# A Strand, a Helix and a Charged Corner: Recognizing a YokE-like PH Domain

The most distinctive residue of this site is a threonine in one of the target's β-strands. Its backbone can hydrogen-bond to a binder, while its side chain sits among nonpolar neighbors. The target is a YokE-like PH domain-containing protein from a Bacilli bacterium. All structures and outcomes here are computer predictions; none has been measured.

Target sequence: MLVIIREELLKRVIKKNHLDPNSIMYKGVAFYQDHNITFLYVITPEELVLSDGKKINKKINLDLISEISIKQIDDLTYEVFICDKQKQIQERFILLDFEEFDKFFEGFKKSDFE

Starting binder sequence: QSVYERSLELAGGDEEIVDIVFDLFEKFNIDPDEKNPDESAILFVLFAVEKKAKKGIISESALKTIVRILEGILNQ

Predicted structure:
């Protein structure tokens, strides 16, 4: 059941955002806690896509991301905050597949808070 | 009958299994007693519990029971 649901979500995200499936480097499950919306993050060479293929369809140019802040919520989940230099783009969400997200941004300057 | 009480019946009286699910509801501010529970929020809890089972934090038996609980919430 969950494999099928994940596959259907990805198909919807690809279609709605006109993504090339072969360009997807990383993807994972994410959650907007304030809106109770489960979505996918998708990383392509140029963009971070945040989308459920319905209500949420956001594309962030990777070159514009200037800050990533991370707070571990429990053993399995992380809250991530992303913004650009001008703070015109501000995104906060919960990740389940943090290891793949972190792997892509490994060389990026990160901050933690306590 | 509350959602917690119905969930406990599905779990055969095992409060520990039900509390795994309801602790996640509280942590992420998901209200399982809503008249029309948010499918997207329940889906997140399903993915989170699946990950706990994959990591061996909960058993496959507990996962199976929790899936039944969450399906029951979605179908009420």
């Amino acid at each position: 059941m969950l494999v099928i649901i994940r596959e259907e979500l990805l198909k919807r995200v690809i279609k709605k955002n006109h993504l090339d499936p072969n360009s997807i480097m990383y993807k994972g499950v994410a959650f907007y806690q304030d809106h109770n919306i489960t979505f996918l993050y998708v990383i392509t060479p140029e963009e971070l896509v945040l989308s459920d293929g319905k209500k949420i369809n956001k594309k962030i140019n990777l070159d514009l991301i200037s800050e990533i802040s991370i707070k571990q919520i429990d053993d399995l989940t992380y809250e991530v905050f992303i913004c650009d230099k001008q703070k015109q783009i501000q995104e906060r969400f919960i990740l389940l597949d943090f290891e793949e997200f972190d792997k892509f941004f490994e060389g990026f300057k990160k901050s933690d808070f306590e | 009958q509350s959602v917690y009480e119905r969930s406990l019946e599905l779990a055969g009286g095992d409060e520990e299994i039900v509390d795994i699910v309801f602790d996640l509801f509280e942590k992420f501010n998901i209200d399982p007693d809503e008249k029309n529970p948010d499918e997207s929020a329940i889906l997140f809890v399903l993915f989170a519990v699946e990950k706990k089972a994959k990591k061996g934090i909960i058993s496959e038996s507990a996962l199976k029971t929790i899936v039944r609980i969450l399906e029951g919430i979605l179908n009420q």

That threonine is T38. In the starting model, the binder's helix 3 lies across it: S40 and F44 hydrogen-bond to it, and L43 and F47 press against it. Farther along the helix, E50 faces the target's L2 and R6, while K51, K52 and K55 reach toward L76. From helix 2, K27 pairs with D74 and F28 covers T77 and I94. Each mutant below is compared with the best design so far.

## Helix 3, from the R6 corner to the strand

The first change is E50P. E50, on the binder's helix 3, rests against the target's L2 and forms a salt bridge with R6. Predicted affinity is much lower, and the best design so far is unchanged. The model places P50 too uncertainly for its contacts to be read. A likely reason is charge: proline offers R6 no negative partner.

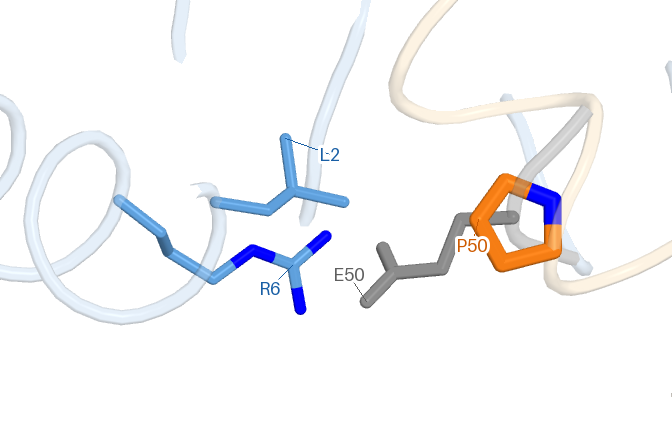
E50P near target residues L2 and R6, with the old side chain gray, the new one orange and the target's residues blue. Throughout, dashed lines are the polar contacts of just the one model drawn; only those that persist from model to model count as bonds in the text.

The next mutant joins I30D + L43F. I30, in a binder loop, makes only slight contact with the target's F31 and N36; L43, on helix 3, covers I5 and T38. The modelled interaction gets weaker, so neither change is kept. F43 keeps its neighbors and adds L9, but D30 has no lasting contact, and F44's backbone hydrogen bond to T38 disappears. An acid beside F31 may be unfavorable, though the pair cannot be separated.

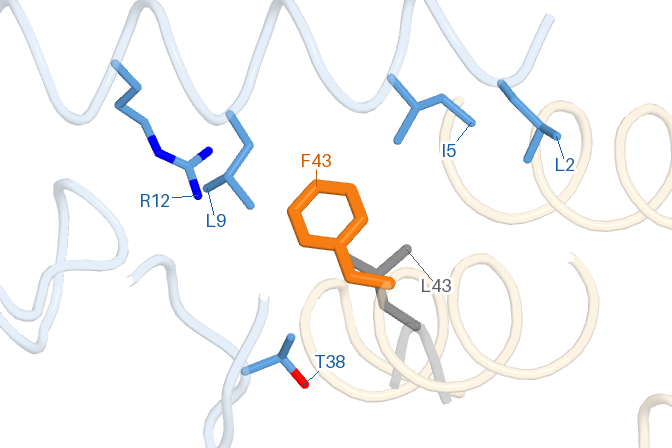
L43F among target residues I5, L9, R12 and T38.

F47Q + K55G alters two more helix 3 positions. F47 fills a space between the target's R6, V29 and T38; K55 lies on L76 and pairs with E99. Predicted affinity is lower, and the earlier design stands. The binder shifts, Q47 touches V29 and L96 instead, and G55 touches nothing consistently. Glutamine's polarity may suit this nonpolar patch poorly, but the loss of K55's side chain could also contribute.

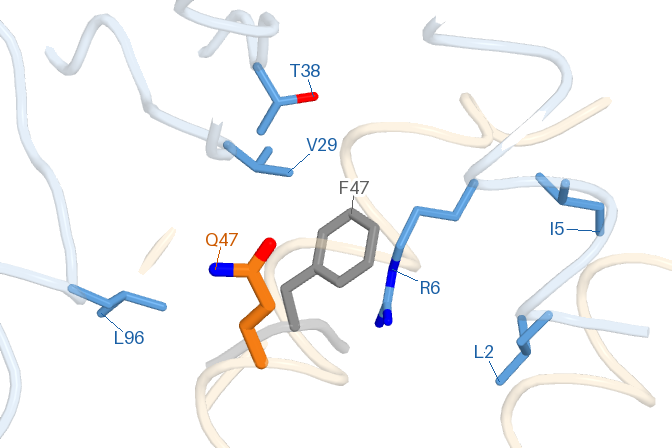
F47Q among target residues R6, V29, T38 and L96.

F47H tests the same phenylalanine alone, again starting from its contacts with R6, V29 and T38. The modelled interaction is weaker, and F47 stays. H47 still meets R6 and V29 but no longer T38. Histidine is aromatic too, so its greater polarity is a plausible drawback.

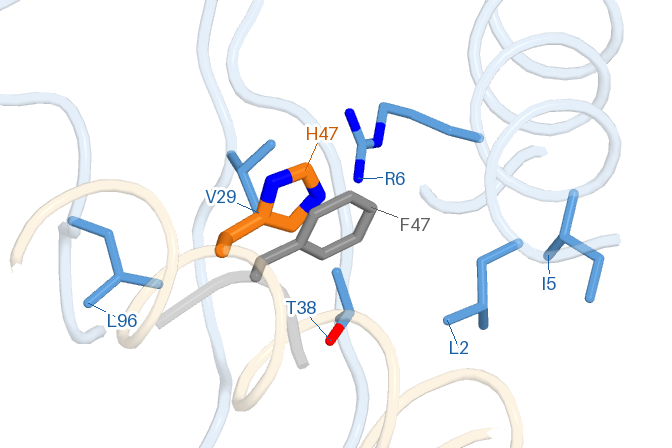
F47H among target residues R6, V29 and T38.

## The loop and the R6 corner

N29R + E50P pairs a loop change with one on helix 3. The binder's N29 sits lightly near the target's Q33 and N36, while E50 holds R6 and touches L2. Predicted affinity is lower, and neither change is carried forward. Neither new side chain is placed reliably. The missing charge opposite R6 may be enough to account for the drop; what N29R does by itself remains unknown.

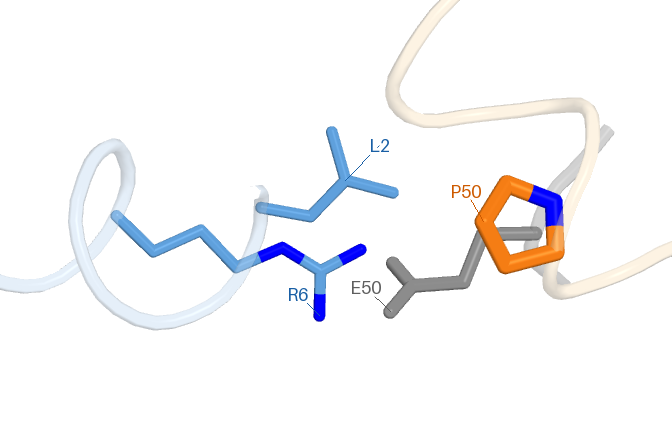
E50P, from the mutant that also carries N29R, near target residues L2 and R6.

E50K puts a lysine where the binder's glutamate meets L2 and pairs with R6. The modelled interaction becomes much weaker, and E50 is retained. K50 has no dependable position in the model. Its positive charge would probably repel the like charge of R6.

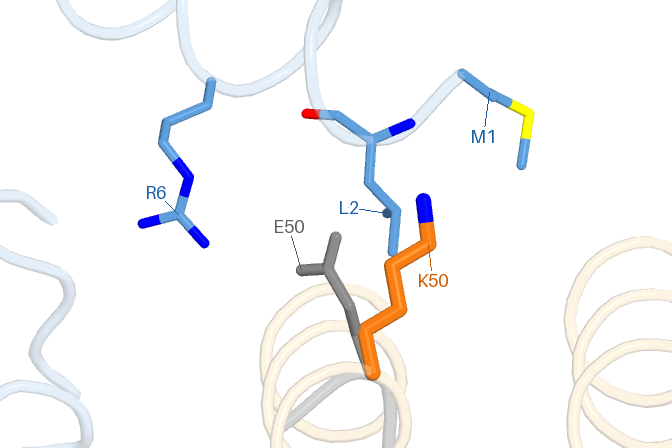
E50K laid onto the earlier design's pose, near target residues M1, L2 and R6.

D38N lies in the loop just before helix 3, where the binder's D38 only grazes the target's H35 and N36. Predicted affinity is higher, so D38N joins the best design so far. The side chain of N38 now hydrogen-bonds to the backbone of N36. A neutral amide probably suits this polar spot better than a charged acid.

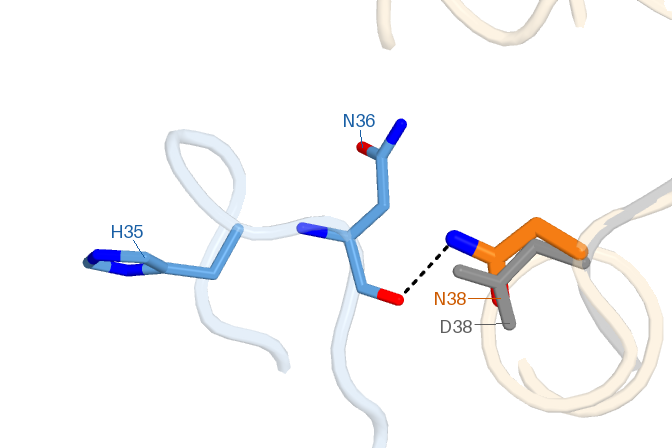
D38N beside target residues H35 and N36.

## Helix 3 over I5 and L76, and the far side of helix 2

L43I + K52S changes two helix 3 residues: L43, which covers the target's I5 and T38, and K52, which lies along L76. Predicted affinity is about the same, and the best design so far is kept as it was. I43 touches its old neighbors more lightly, S52 still meets L76, and K55 exchanges its L76 contact for a hydrogen bond to D75's backbone. Isoleucine matches leucine in size and polarity, which may explain the tolerance, although two effects could also be canceling.

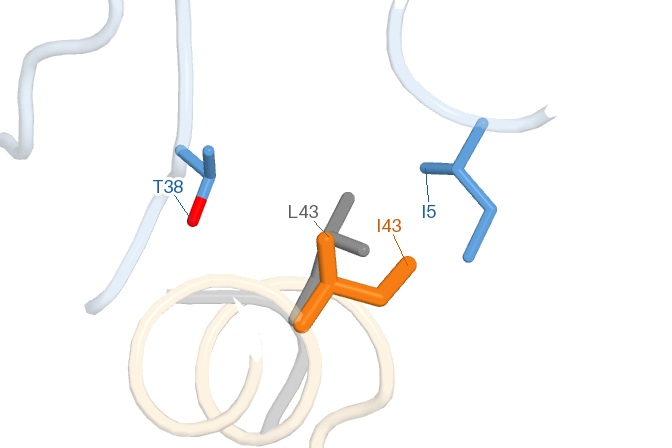
L43I beside target residues I5 and T38.

E16K reverses a charge on helix 2, at a binder position with no lasting contact with the target. The modelled interaction is essentially unchanged, and E16 remains. K16 does not reach the target either, so the charge probably sits too far away to matter much.

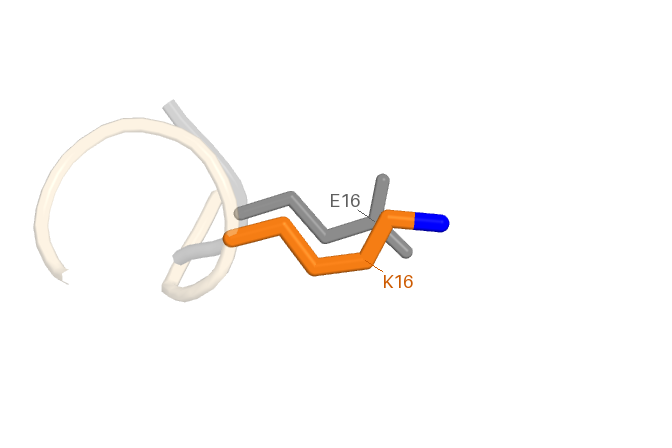
E16K on helix 2, with no target residue close enough to be drawn.

## The strand around T38

F47K returns to the binder's phenylalanine beside R6, V29 and T38. Predicted affinity is lower, and the change is dropped. The binder shifts; K47 reaches V29, L96 and D97, while N38 gives up its hydrogen bond to N36. Placing a charge in a largely nonpolar patch is a likely cost, even with D97 nearby.

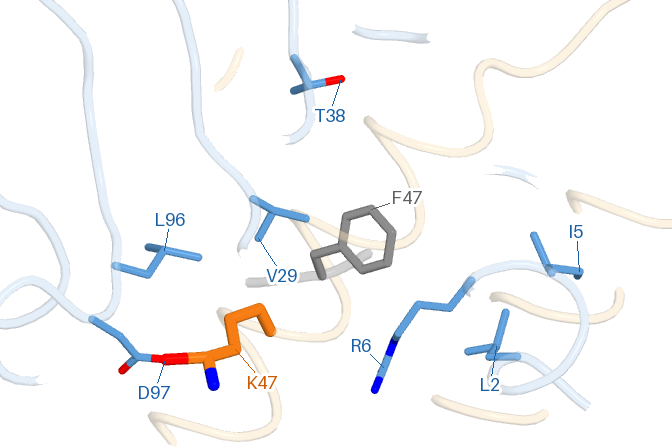
F47K among target residues R6, V29, T38, L96 and D97.

S40I alters the start of helix 3. The binder's S40 bonds to T38 twice, once through its own backbone and once from its side chain to T38's backbone. The modelled interaction becomes much weaker, and S40 stays. The binder moves, leaving I40 against L9, T38 and D52 with neither hydrogen bond. Isoleucine's side chain cannot form the hydrogen bond that serine's does, a probable part of the loss.

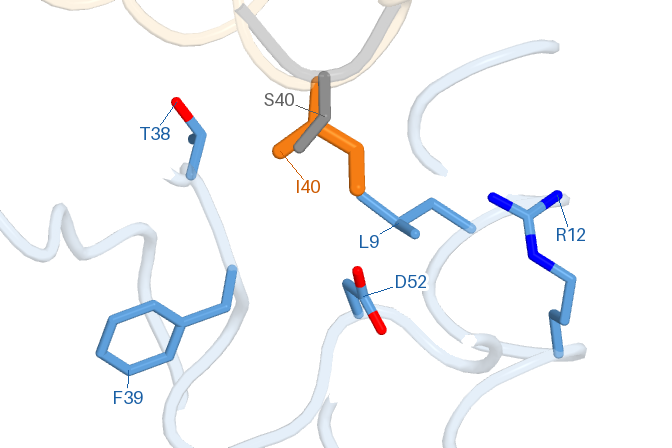
S40I near target residues L9, T38 and D52, with the old binder laid onto the new pose.

A41L + K55R combines a small helix 3 residue with a charged one. A41 nestles against the target's F31 and N36; K55 lies on L76 and pairs with E99. Predicted affinity is much lower, and neither change is kept. L41 meets the same two residues and R55 bonds to D75's backbone, but F28 leaves T77 and I94. Leucine's extra bulk may crowd the interface, though the changes were not tested apart.

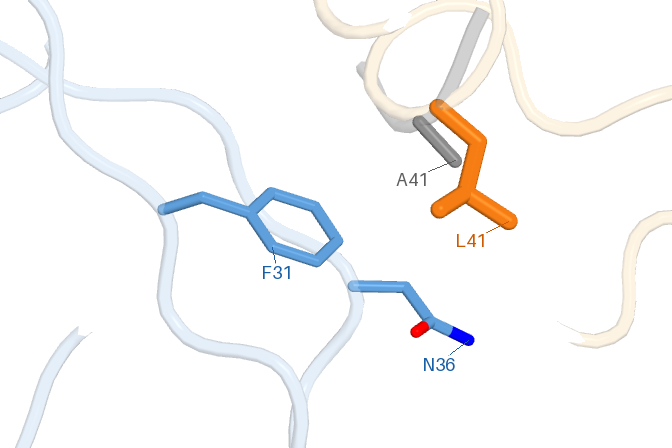
A41L against target residues F31 and N36.

I30V trims the loop residue that lightly touches the target's F31 and N36. Predicted affinity is higher, and I30V is carried forward beside D38N. V30 itself has no lasting contact. Around it, F28 moves to F31, and F44 gains V29 and A30 while F28 gives up T77 and I94. These mixed exchanges do not clearly explain the gain.

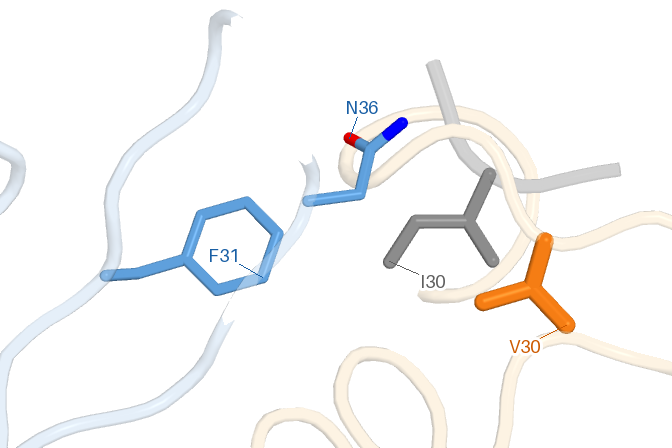
I30V near target residues F31 and N36.

## The L76–D97 edge and the aromatic center

I20T + K51Q changes a helix 2 residue that does not touch the target and a helix 3 lysine that lies on L76 and pairs with D97. The modelled interaction gets stronger, and both changes enter the best design so far. T20 still makes no contact; Q51 touches L76 and D97 without the salt bridge. The contacts do not account for the improvement, nor show which change brings it.

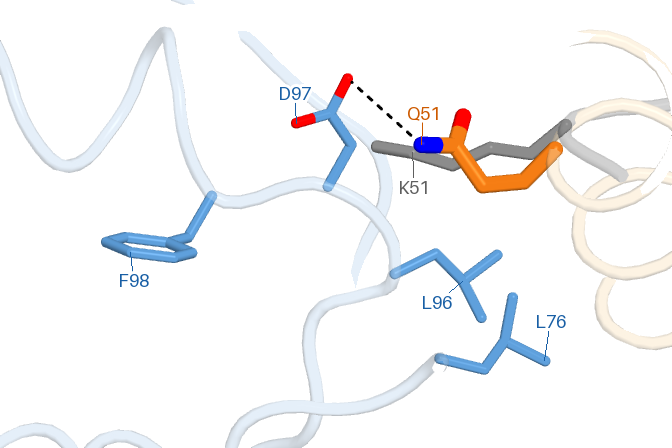
K51Q near target residues L76, L96 and D97.

F44I + K55M acts on two helix 3 positions. The binder's F44 spans V29, A30, F31, T38, I94 and L96, and its backbone bonds to T38; K55 bonds to D75's backbone. Predicted affinity is much lower, and both original residues stay. I44 reaches only F31 and N36, M55 merely brushes L76, and the loop's bonds to N36 vanish. Isoleucine is smaller than phenylalanine and probably covers too little here, but K55M may share the blame.

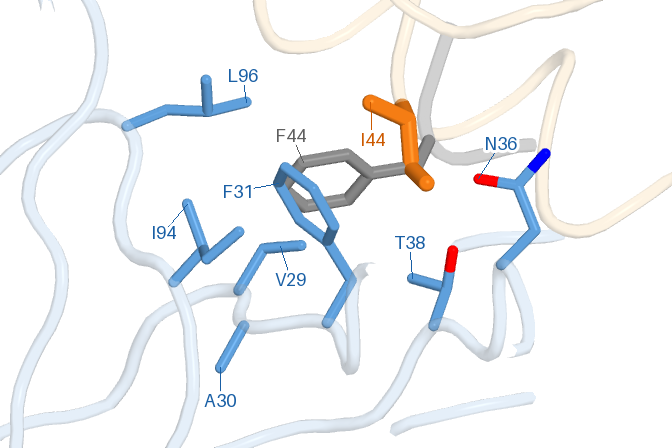
F44I among target residues V29, F31, N36, T38, I94 and L96.

S40L replaces the serine that bonds twice to T38. The modelled interaction becomes much weaker, and S40 is kept. L40 has no trustworthy placement. As with isoleucine, a nonpolar side chain cannot supply serine's hydrogen bond.

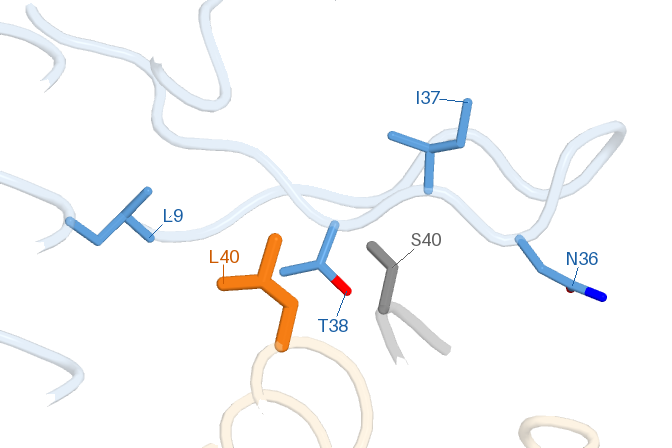
S40L near target residues L9, N36, I37 and T38.

## Helix 2 and the R6 corner

L24Y enlarges a helix 2 residue that makes slight contact with the target's L76. Predicted affinity is much lower, and L24 remains. Y24 only skims D74, while N29 lets go of N36 and K55 trades D75's backbone for L76. These contacts seem too modest to explain so large a drop.

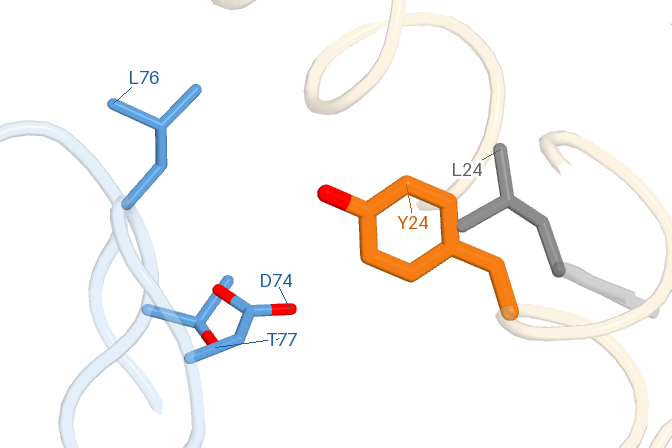
L24Y near target residues D74, L76 and T77.

E50F returns to the glutamate that touches L2 and pairs with R6. The modelled interaction is much weaker, and the change is not adopted. F50 still covers L2, but the salt bridge is gone and F47 no longer meets T38. Keeping the nonpolar contact without the negative charge is apparently not enough.

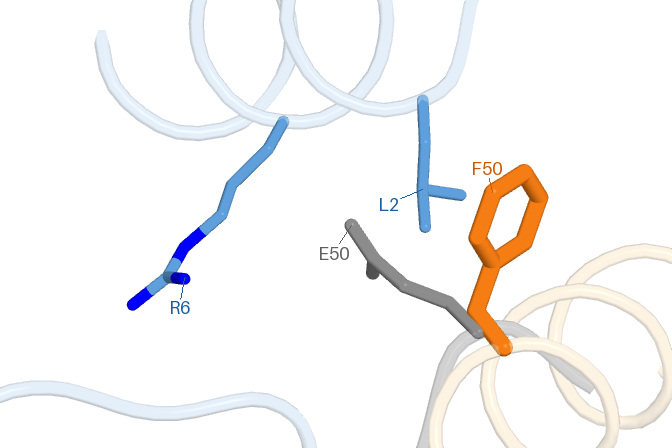
E50F beside target residues L2 and R6.

## The complete interface

The overall best is the starting design with D38N, I30V, I20T and K51Q. Its predicted affinity is much higher than the start's, and its interface is modelled with confidence.

Final binder sequence: QSVYERSLELAGGDEEIVDTVFDLFEKFNVDPDEKNPNESAILFVLFAVEQKAKKGIISESALKTIVRILEGILNQ

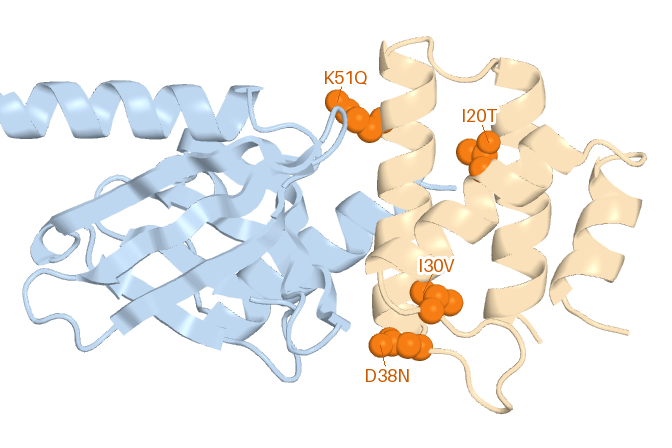
The whole final complex, with the target pale blue, the binder pale orange and the side chains that differ from the start shown as orange spheres.

## What this target wants from a binder

The predictions favor a helix laid across T38, with its nonpolar face on the strand and its charges at the edges. Position 40 calls for a small side chain that can hydrogen-bond; both nonpolar replacements fare much worse. Position 47 favors phenylalanine beside R6, V29 and T38, since glutamine, histidine and lysine all accompany weaker predictions. Position 44 appears to want the same broad aromatic, and position 41 a small residue, though both lessons come from paired changes.

Position 50 needs a negative charge facing R6: proline, lysine and phenylalanine all do poorly there. At position 43, leucine serves well and isoleucine may be tolerated. In the loop, asparagine at 38 is favored for its bond to N36's backbone, and valine at 30 over isoleucine, for reasons the contacts leave open. Glutamine at 51 is acceptable beside L76 and D97, but its own contribution is unresolved.

What to avoid is a nonpolar residue at 40, a polar or charged one at 47, the loss of the acid at 50, and tyrosine at 24.